The target was an ABM domain-containing protein from bacteria.

Target sequence: MISVIAKLPIQEGKADQAVAMFKELLTNVMTEEGTLLYSLNRKGSDPNTIVVIERYKDKDALTAHSSTAHFKEFSGKLATVLAGKPEITIMEEFGVSVK

Starting nanobody (VHH), numbered sequentially along the chain: EVQLVESGGGLVQPGGSLRLSCAASGRTLSKDYSAWYRQAPGKGRELVAGIDDEGKTYYADSVKGRFTISRDNAKNTLYLQMNSLRPEDTAVYYCVAAEDGVRLLGLYLDPGPVYWGQGTLVTVSS

A model of the two together, with the target as the first chain:
Amino acid sequence: MISVIAKLPIQEGKADQAVAMFKELLTNVMTEEGTLLYSLNRKGSDPNTIVVIERYKDKDALTAHSSTAHFKEFSGKLATVLAGKPEITIMEEFGVSVK
Amino acid sequence: EVQLVESGGGLVQPGGSLRLSCAASGRTLSKDYSAWYRQAPGKGRELVAGIDDEGKTYYADSVKGRFTISRDNAKNTLYLQMNSLRPEDTAVYYCVAAEDGVRLLGLYLDPGPVYWGQGTLVTVSS
Repeated sequence: MISVIAKLPIQEGKADQAVAMFKELLTNVMTEEGTLLYSLNRKGSDPNTIVVIERYKDKDALTAHSSTAHFKEFSGKLATVLAGKPEITIMEEFGVSVK
Repeated sequence: EVQLVESGGGLVQPGGSLRLSCAASGRTLSKDYSAWYRQAPGKGRELVAGIDDEGKTYYADSVKGRFTISRDNAKNTLYLQMNSLRPEDTAVYYCVAAEDGVRLLGLYLDPGPVYWGQGTLVTVSS
């Protein structure tokens, strides 16, 4: 299992646009077989930072997610509202409990 | 060897126009996500405009209606037509290419290469 934390700095005044882009992406991500979790979050202390918490079956599932046509289109839109480089942390999951 | 070579920068008065060019070698731009980024003094790099392998274009709000990105596939060259220039458009402009927007933004564990030109300076001053 692979876990990912992605932190995306958004331009001031663009947070609502970014949220809309991510909500559209989410409907398509739900169709990805190997994508087990895709959670969209904002930091309360910094509302212009979007944080995505993700789980994938394996590395191949992560690659499949990033290679989808809908994610490639999303990345083109996201580029117009980013304030800086996304911070991506990829980890091997050694245990999980979900309800 | 991949090279991206920008040209067309210079000094221009507010309201003026410039066209930037980026000649590519070692990659076929029609298969890439190609973009113009800019960096103003004391600021980070920001996307100005992008064009994907399907020809879909993306613009920062600050340049919409004034700037036009285009690609000449026969010449393997990326362009940025800049009209109605403002002092706040003053920056070094970079030609950038990657396989797609995912790799350009570094959204992968093992991202493919992102290629940058050396930049061309645009100064908008009265």

All structures and effects described here were computed with a structural model, so they are plausible predictions that have not been checked by experiment.

## Design 1

Substituting Leu109 to Pro in the binder's CDR3 increased predicted affinity. Leucine had packed against target Lys59 and Ile90, whereas proline lay against the strand residues Ile88 and Ile90, and binder Leu107 gained contact with target Leu78. Proline restricts the backbone and may have held the loop in a shape suited to this nonpolar patch. This design became the running best.

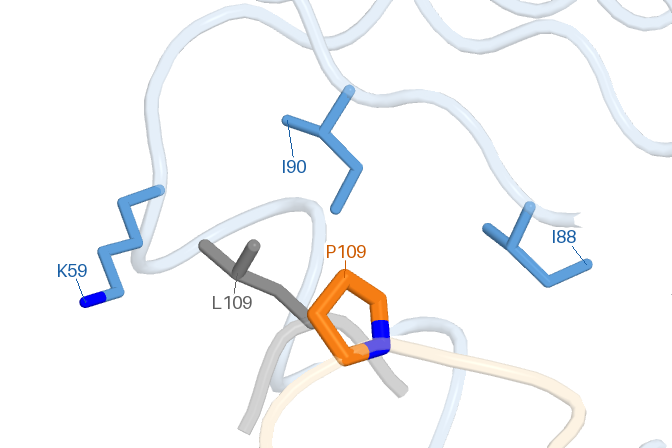
Leu109 to Pro, with the old side chain gray, the new one orange, and target Lys59, Ile88 and Ile90 blue. These views use one predicted model apiece and draw its polar contacts as dashes; the text counts only contacts that most of the models share.

## Design 2

Leu107 to Val and Tyr108 to Arg, both in CDR3, sharply decreased predicted affinity. The shorter valine kept target Phe71 and Pro86 but lost Ser75 and Leu78. Tyrosine had hydrogen-bonded to target Glu54 and His65 and packed broadly around them, while arginine met only Ser66. Binder Val102 also lost its backbone hydrogen bond to target Ser75. Either substitution could have been responsible.

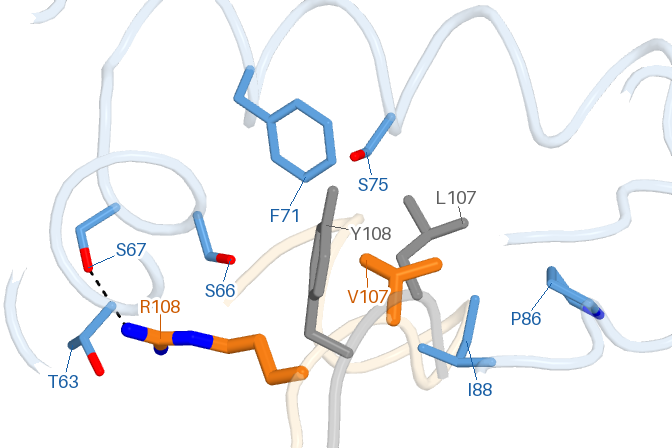
Leu107 to Val and Tyr108 to Arg, near target Ser66, Phe71, Ser75 and Pro86.

## Design 3

Changing Asp100 to Trp in CDR3 caused a large decrease in predicted affinity. Aspartate had formed a salt bridge with target Lys72, and the variant could not be placed reliably on the target. Loss of the charge, the bulk of the indole ring, or both may have disrupted the fit.

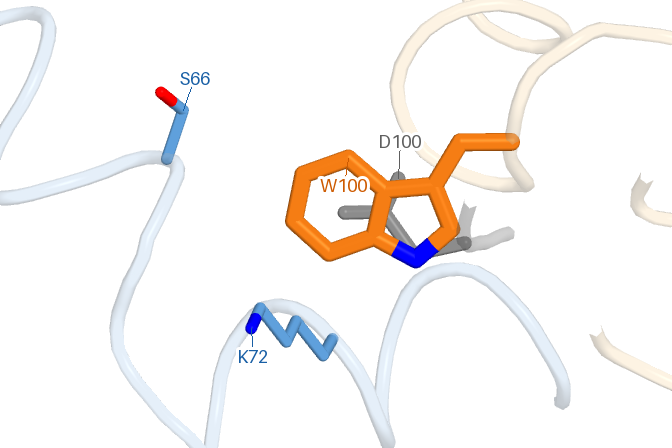
Asp100 to Trp, with target Ser66 and Lys72.

## Design 4

With Lys56 to Arg in CDR2 and Tyr108 to Arg in CDR3, predicted affinity was essentially unchanged, and neither was kept. Arg56 preserved the positive charge and the salt bridge to target Glu73. Arg108 again gave up the tyrosine's hydrogen bonds and touched only target Ser66. Unless Arg56 offset a loss, those bonds mattered little, which pointed to Val107 as the likelier problem in design 2.

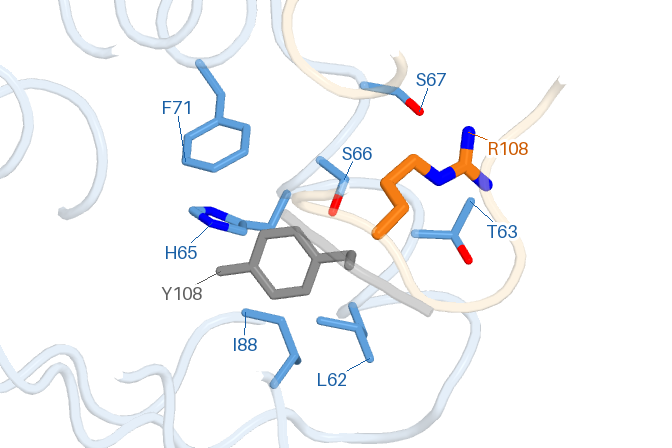
Tyr108 to Arg, near target Leu62, His65, Ser66 and Phe71.

## Design 5

The CDR3 substitution Gly101 to Val increased predicted affinity. Glycine had only grazed target Ser75, but valine rested on Lys72, Ser75 and Gly76 along a helix. Filling this space apparently outweighed several losses: binder Tyr33 left target Gly76, binder Leu105 left target Leu78, and the Val102 backbone bond to target Ser75 disappeared. Binder Leu107 also reached target Ile88. Val101 joined Pro109 in the running best.

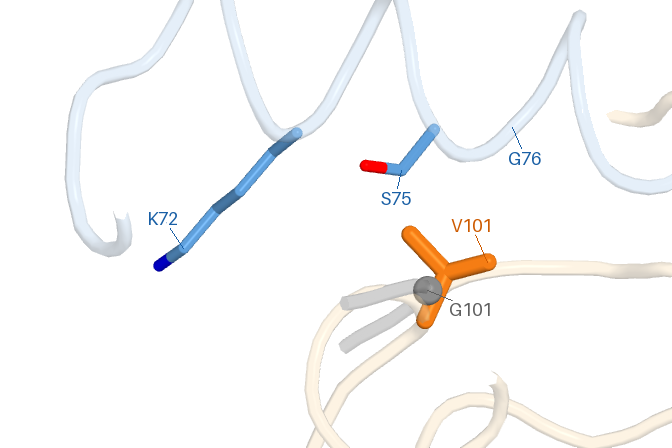
Gly101 to Val, beside target Lys72, Ser75 and Gly76.

## Design 6

When Val102 to Gly was paired with Leu107 to Asn in CDR3, predicted affinity decreased. Valine had covered target Phe71 and Lys72, and leucine had met Phe71, Pro86 and Ile88. Glycine made no lasting contact, polar asparagine merely brushed target Ile90, and the binder shifted position. Removing the hydrophobic groups around Phe71 probably loosened the loop's hold.

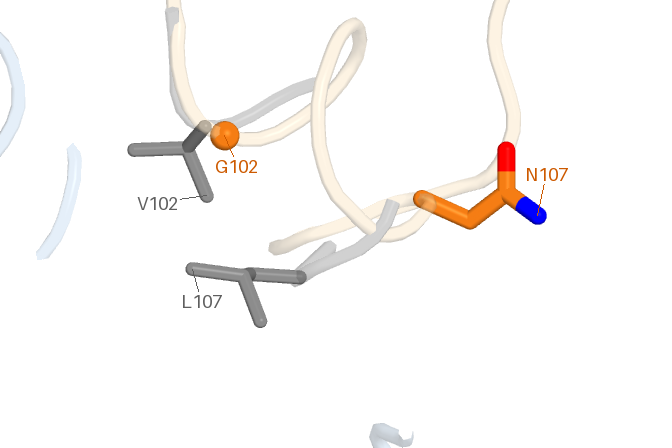
Val102 to Gly and Leu107 to Asn, with the earlier binder superimposed on the new pose.

## Design 7

Changing Pro109 to Asn decreased predicted affinity. In the running best, proline now lay against target Leu62. Asparagine touched target Ile90 instead, and binder Leu107 lost target Ile88. A flexible, polar residue presumably suited these aliphatic neighbours less well than the proline ring.

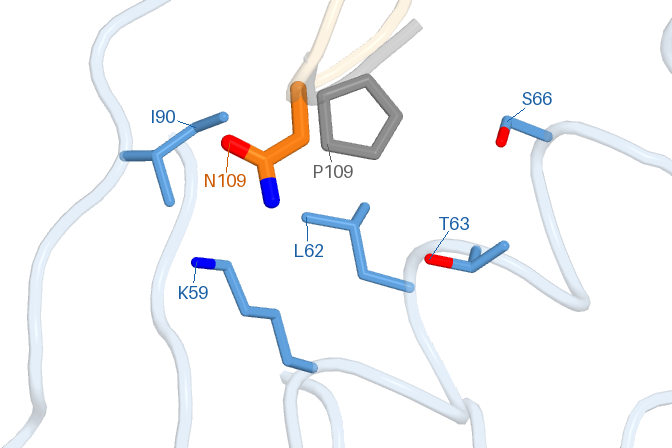
Pro109 to Asn, near target Lys59, Leu62 and Ile90.

## Design 8

After Tyr58 to Met in CDR2, predicted affinity decreased steeply. Both side chains packed against target Gly76 and Lys77, and only the contact between binder Leu107 and target Ile88 was lost, so the contacts hardly explained the size of the effect. A flat ring may cover the helix surface at a glycine better than a flexible chain can.

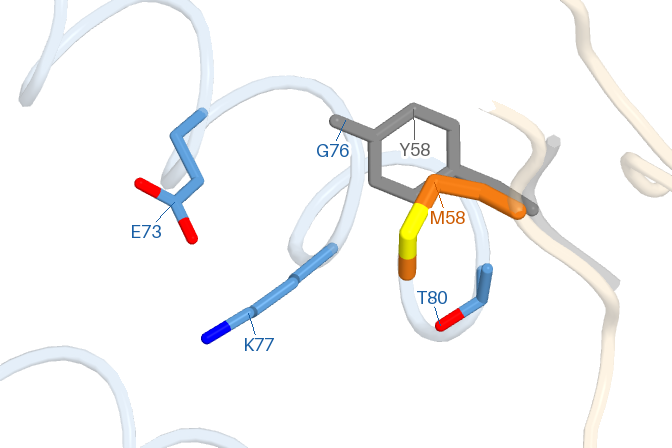
Tyr58 to Met, with target Glu73, Gly76, Lys77 and Thr80.

## Design 9

Tyr108 to Leu left predicted affinity about level and was not carried forward. By this stage tyrosine contacted only target Ser66, as did leucine. Binder Pro109 gained target Ile90, while binder Leu107 lost target Ile88. Position 108 seemed to need neither an aromatic ring nor a hydroxyl.

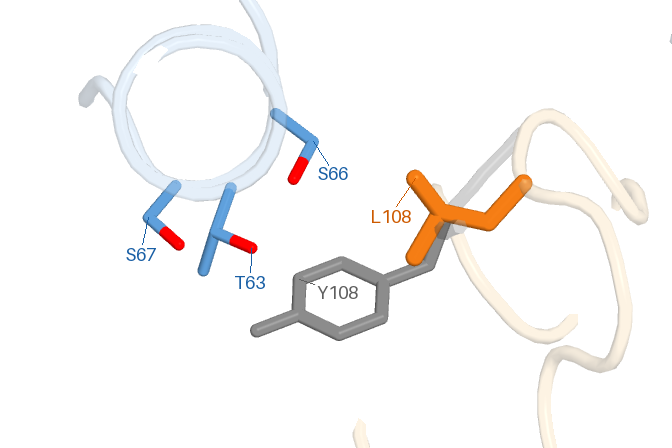
Tyr108 to Leu, beside target Thr63, Ser66 and Ser67.

## Design 10

Ser34 to Thr in CDR1 made no appreciable difference to predicted affinity. Neither residue engaged the target consistently, so the extra methyl group probably had nothing to add to the interface. The running best retained serine.

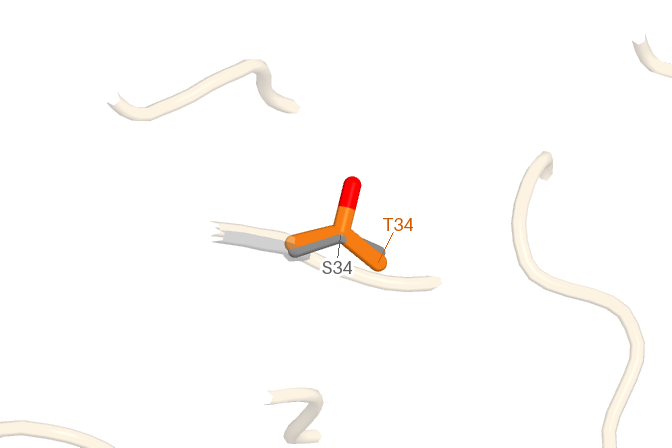
Ser34 to Thr, with no target residue near enough to show.

## Design 11

Substituting Leu107 to Phe decreased predicted affinity. Phenylalanine kept target Phe71, Pro86 and Ile88, added Leu8 and Leu78, and made a backbone hydrogen bond to Ser66. Other gains included a salt bridge from binder Asp110 to target Lys59, although binder Val101 lost target Lys72. The richer contacts did not account for the decrease, but the rigid ring may have fitted only by displacing the loop.

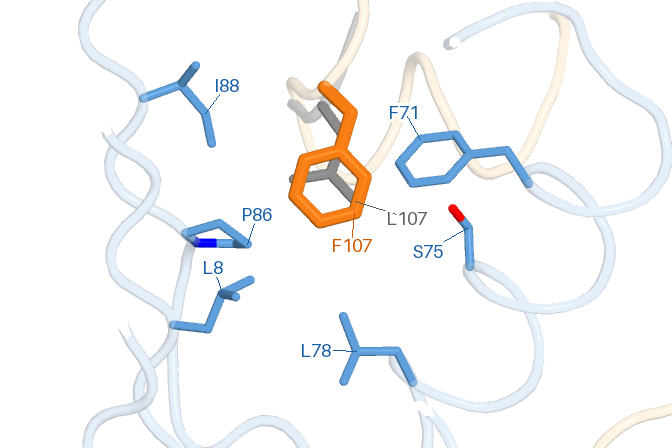
Leu107 to Phe, among target Leu8, Phe71, Leu78, Pro86 and Ile88.

## Design 12

Together, Asp100 to Gly and Gly106 to Leu in CDR3 greatly decreased predicted affinity. The original residues had made only marginal contact, with target Lys72 and Ile88 respectively, yet the variant gave no dependable binding arrangement. The loop may have needed the negative charge at 100 or the small size and backbone freedom of glycine at 106.

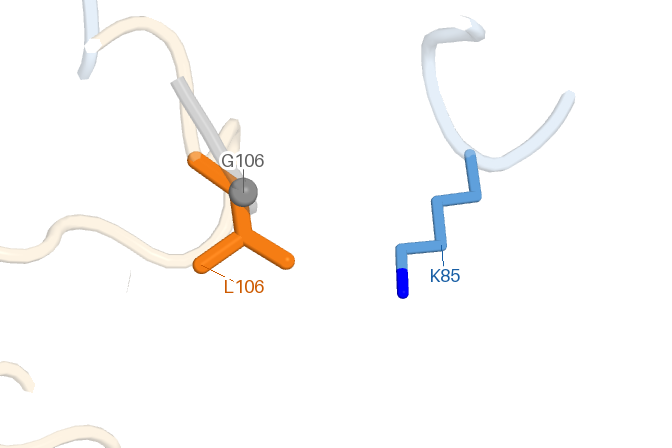
Gly106 to Leu, near target Lys85.

## Design 13

Combining Tyr58 to Ala with Leu107 to Gly brought a large decrease in predicted affinity. The substitutions removed the ring that lay on target Gly76 and Lys77 and the side chain that met target Phe71, Pro86 and Ile88. No convincing complex was predicted, plausibly because two separate anchors were lost at once.

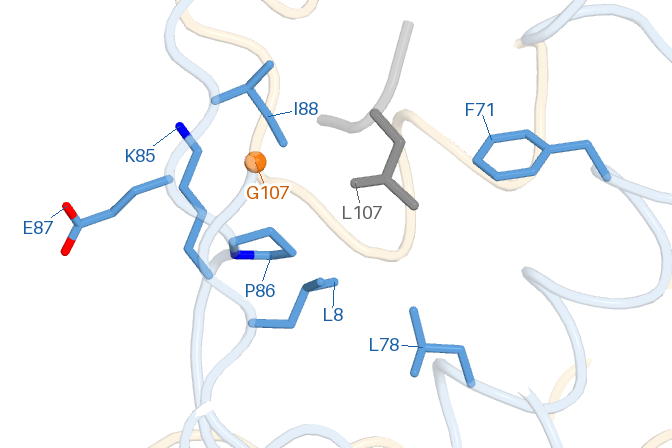
Leu107 to Gly, with the variant superimposed on the earlier pose, near target Phe71, Leu78, Pro86 and Ile88.

## Design 14

With Val102 to Ala and Tyr108 to Pro, predicted affinity decreased markedly. Alanine scarcely reached target Phe71, and both it and binder Val101 lost target Lys72. Pro108 packed against target Leu62 and Ile88 and made a backbone hydrogen bond to Ser66, while binder Leu107 lost Ile88. Reduced packing at 102 or a loop distorted by consecutive prolines could have been the cause.

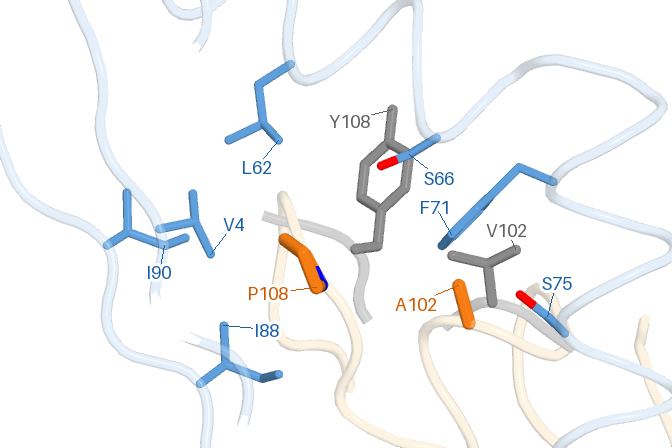
Val102 to Ala and Tyr108 to Pro, near target Leu62, Ser66, Phe71 and Ile88.

## Design 15

Leu107 to Trp and Tyr108 to Phe strongly decreased predicted affinity. Tryptophan kept target Phe71 and reached Leu8, Phe74 and Leu78, but left Pro86 and Ile88. Phe108 touched target Ser66 as tyrosine had. Since position 108 had tolerated leucine, excess bulk at 107 was the more likely explanation.

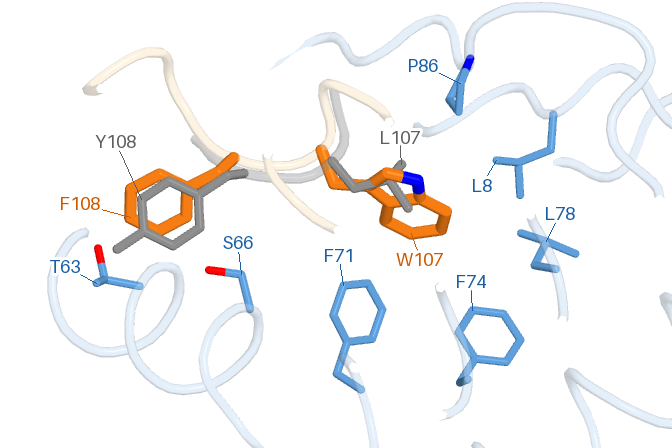
Leu107 to Trp and Tyr108 to Phe, with target Leu8, Ser66, Phe71, Phe74 and Leu78.

## Design 16

The single substitution Val102 to Leu decreased predicted affinity sharply. Leucine retained target Phe71 but exchanged Lys72 for Ser66. Binder Val101 lost target Lys72 and Gly76, and binder Pro109 lost target Leu62. The longer side chain appeared to push neighbouring parts of the loop out of place.

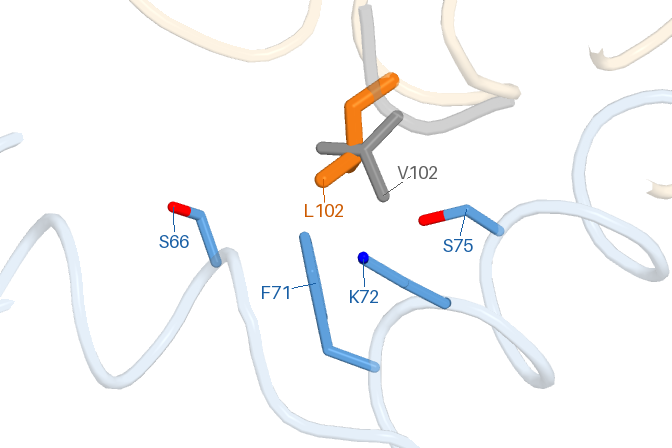
Val102 to Leu, with target Ser66, Phe71, Lys72 and Ser75.

## Design 17

When Leu107 to Met was paired with Tyr108 to Ser, predicted affinity increased. Methionine kept target Phe71 and Pro86 and traded Ile88 for Ser75 and Leu78, while serine only skimmed target Ser66. Binder Asp110 gained a salt bridge to target Lys59, binder Pro109 reached target Thr63, and framework Asp61 hydrogen-bonded to target Gln17. Unbranched methionine may have adapted to the hydrophobic patch, and the small serine may have let the loop settle, but their contributions were not separated. Both entered the running best.

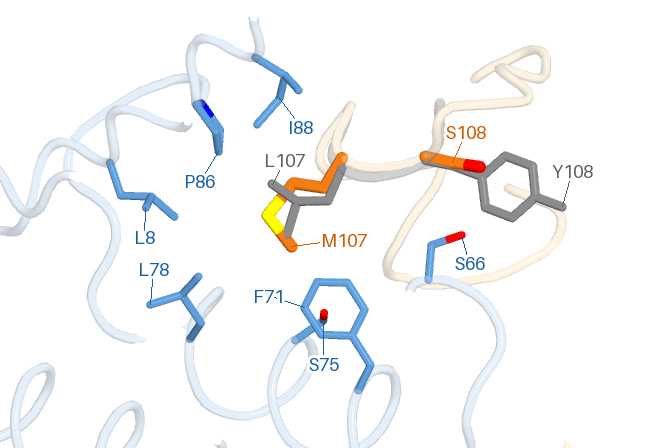
Leu107 to Met and Tyr108 to Ser, near target Ser66, Phe71, Ser75, Leu78 and Pro86.

## Design 18

Pro109 to Tyr and Asp110 to Tyr in CDR3 produced a large decrease in predicted affinity. Proline had rested on target Leu62, Thr63 and Ser66, whereas Tyr109 met Lys59, Leu62 and Ile90. Tyr110 packed against target Thr63 but gave up aspartate's hydrogen bond to it and the salt bridge to Lys59. The new packing probably could not replace the lost backbone restraint and polar bonds.

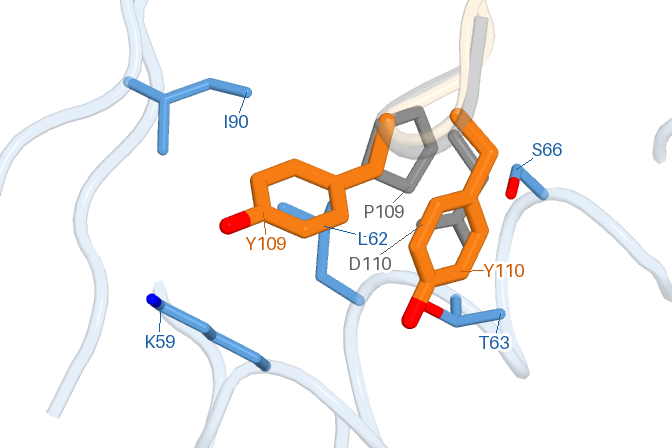
Pro109 to Tyr and Asp110 to Tyr, with target Lys59, Leu62, Thr63, Ser66 and Ile90.

## What the predictions favored

Design 17 was the best overall, with predicted affinity far above that of the start. It carried Gly101 to Val, Leu107 to Met, Tyr108 to Ser and Leu109 to Pro.

Final sequence: EVQLVESGGGLVQPGGSLRLSCAASGRTLSKDYSAWYRQAPGKGRELVAGIDDEGKTYYADSVKGRFTISRDNAKNTLYLQMNSLRPEDTAVYYCVAAEDVVRLLGMSPDPGPVYWGQGTLVTVSS

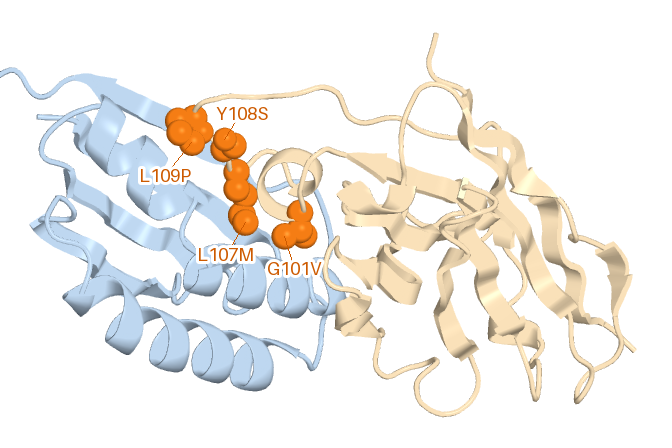
The final complex, with the target pale blue, the binder pale orange, and side chains that differ from the start as orange spheres.

The predictions favored a CDR3 that laid moderately sized nonpolar side chains along the target helix from Phe71 to Ala79: valines at 101 and 102, leucine at 105, and methionine or leucine at 107. Proline was preferred at 109 and tyrosine at 58, while framework Leu47, left unvaried like Leu105, covered target Ala79 and Thr80. Complementary charges surrounded this packing, with binder Lys56, Asp61, Asp100 and Asp110 pairing with target Glu73, Lys14, Lys72 and Lys59, respectively. Position 108 was comparatively tolerant.

The models argued against aromatic residues at 107, a longer side chain at 102, and replacing Tyr58 or Asp100. Designs that shortened 102 or 107 or replaced Gly106 or Asp110 also fared poorly, although each carried a second substitution. Side chains that matched the available space generally did better than those that simply touched more of the target.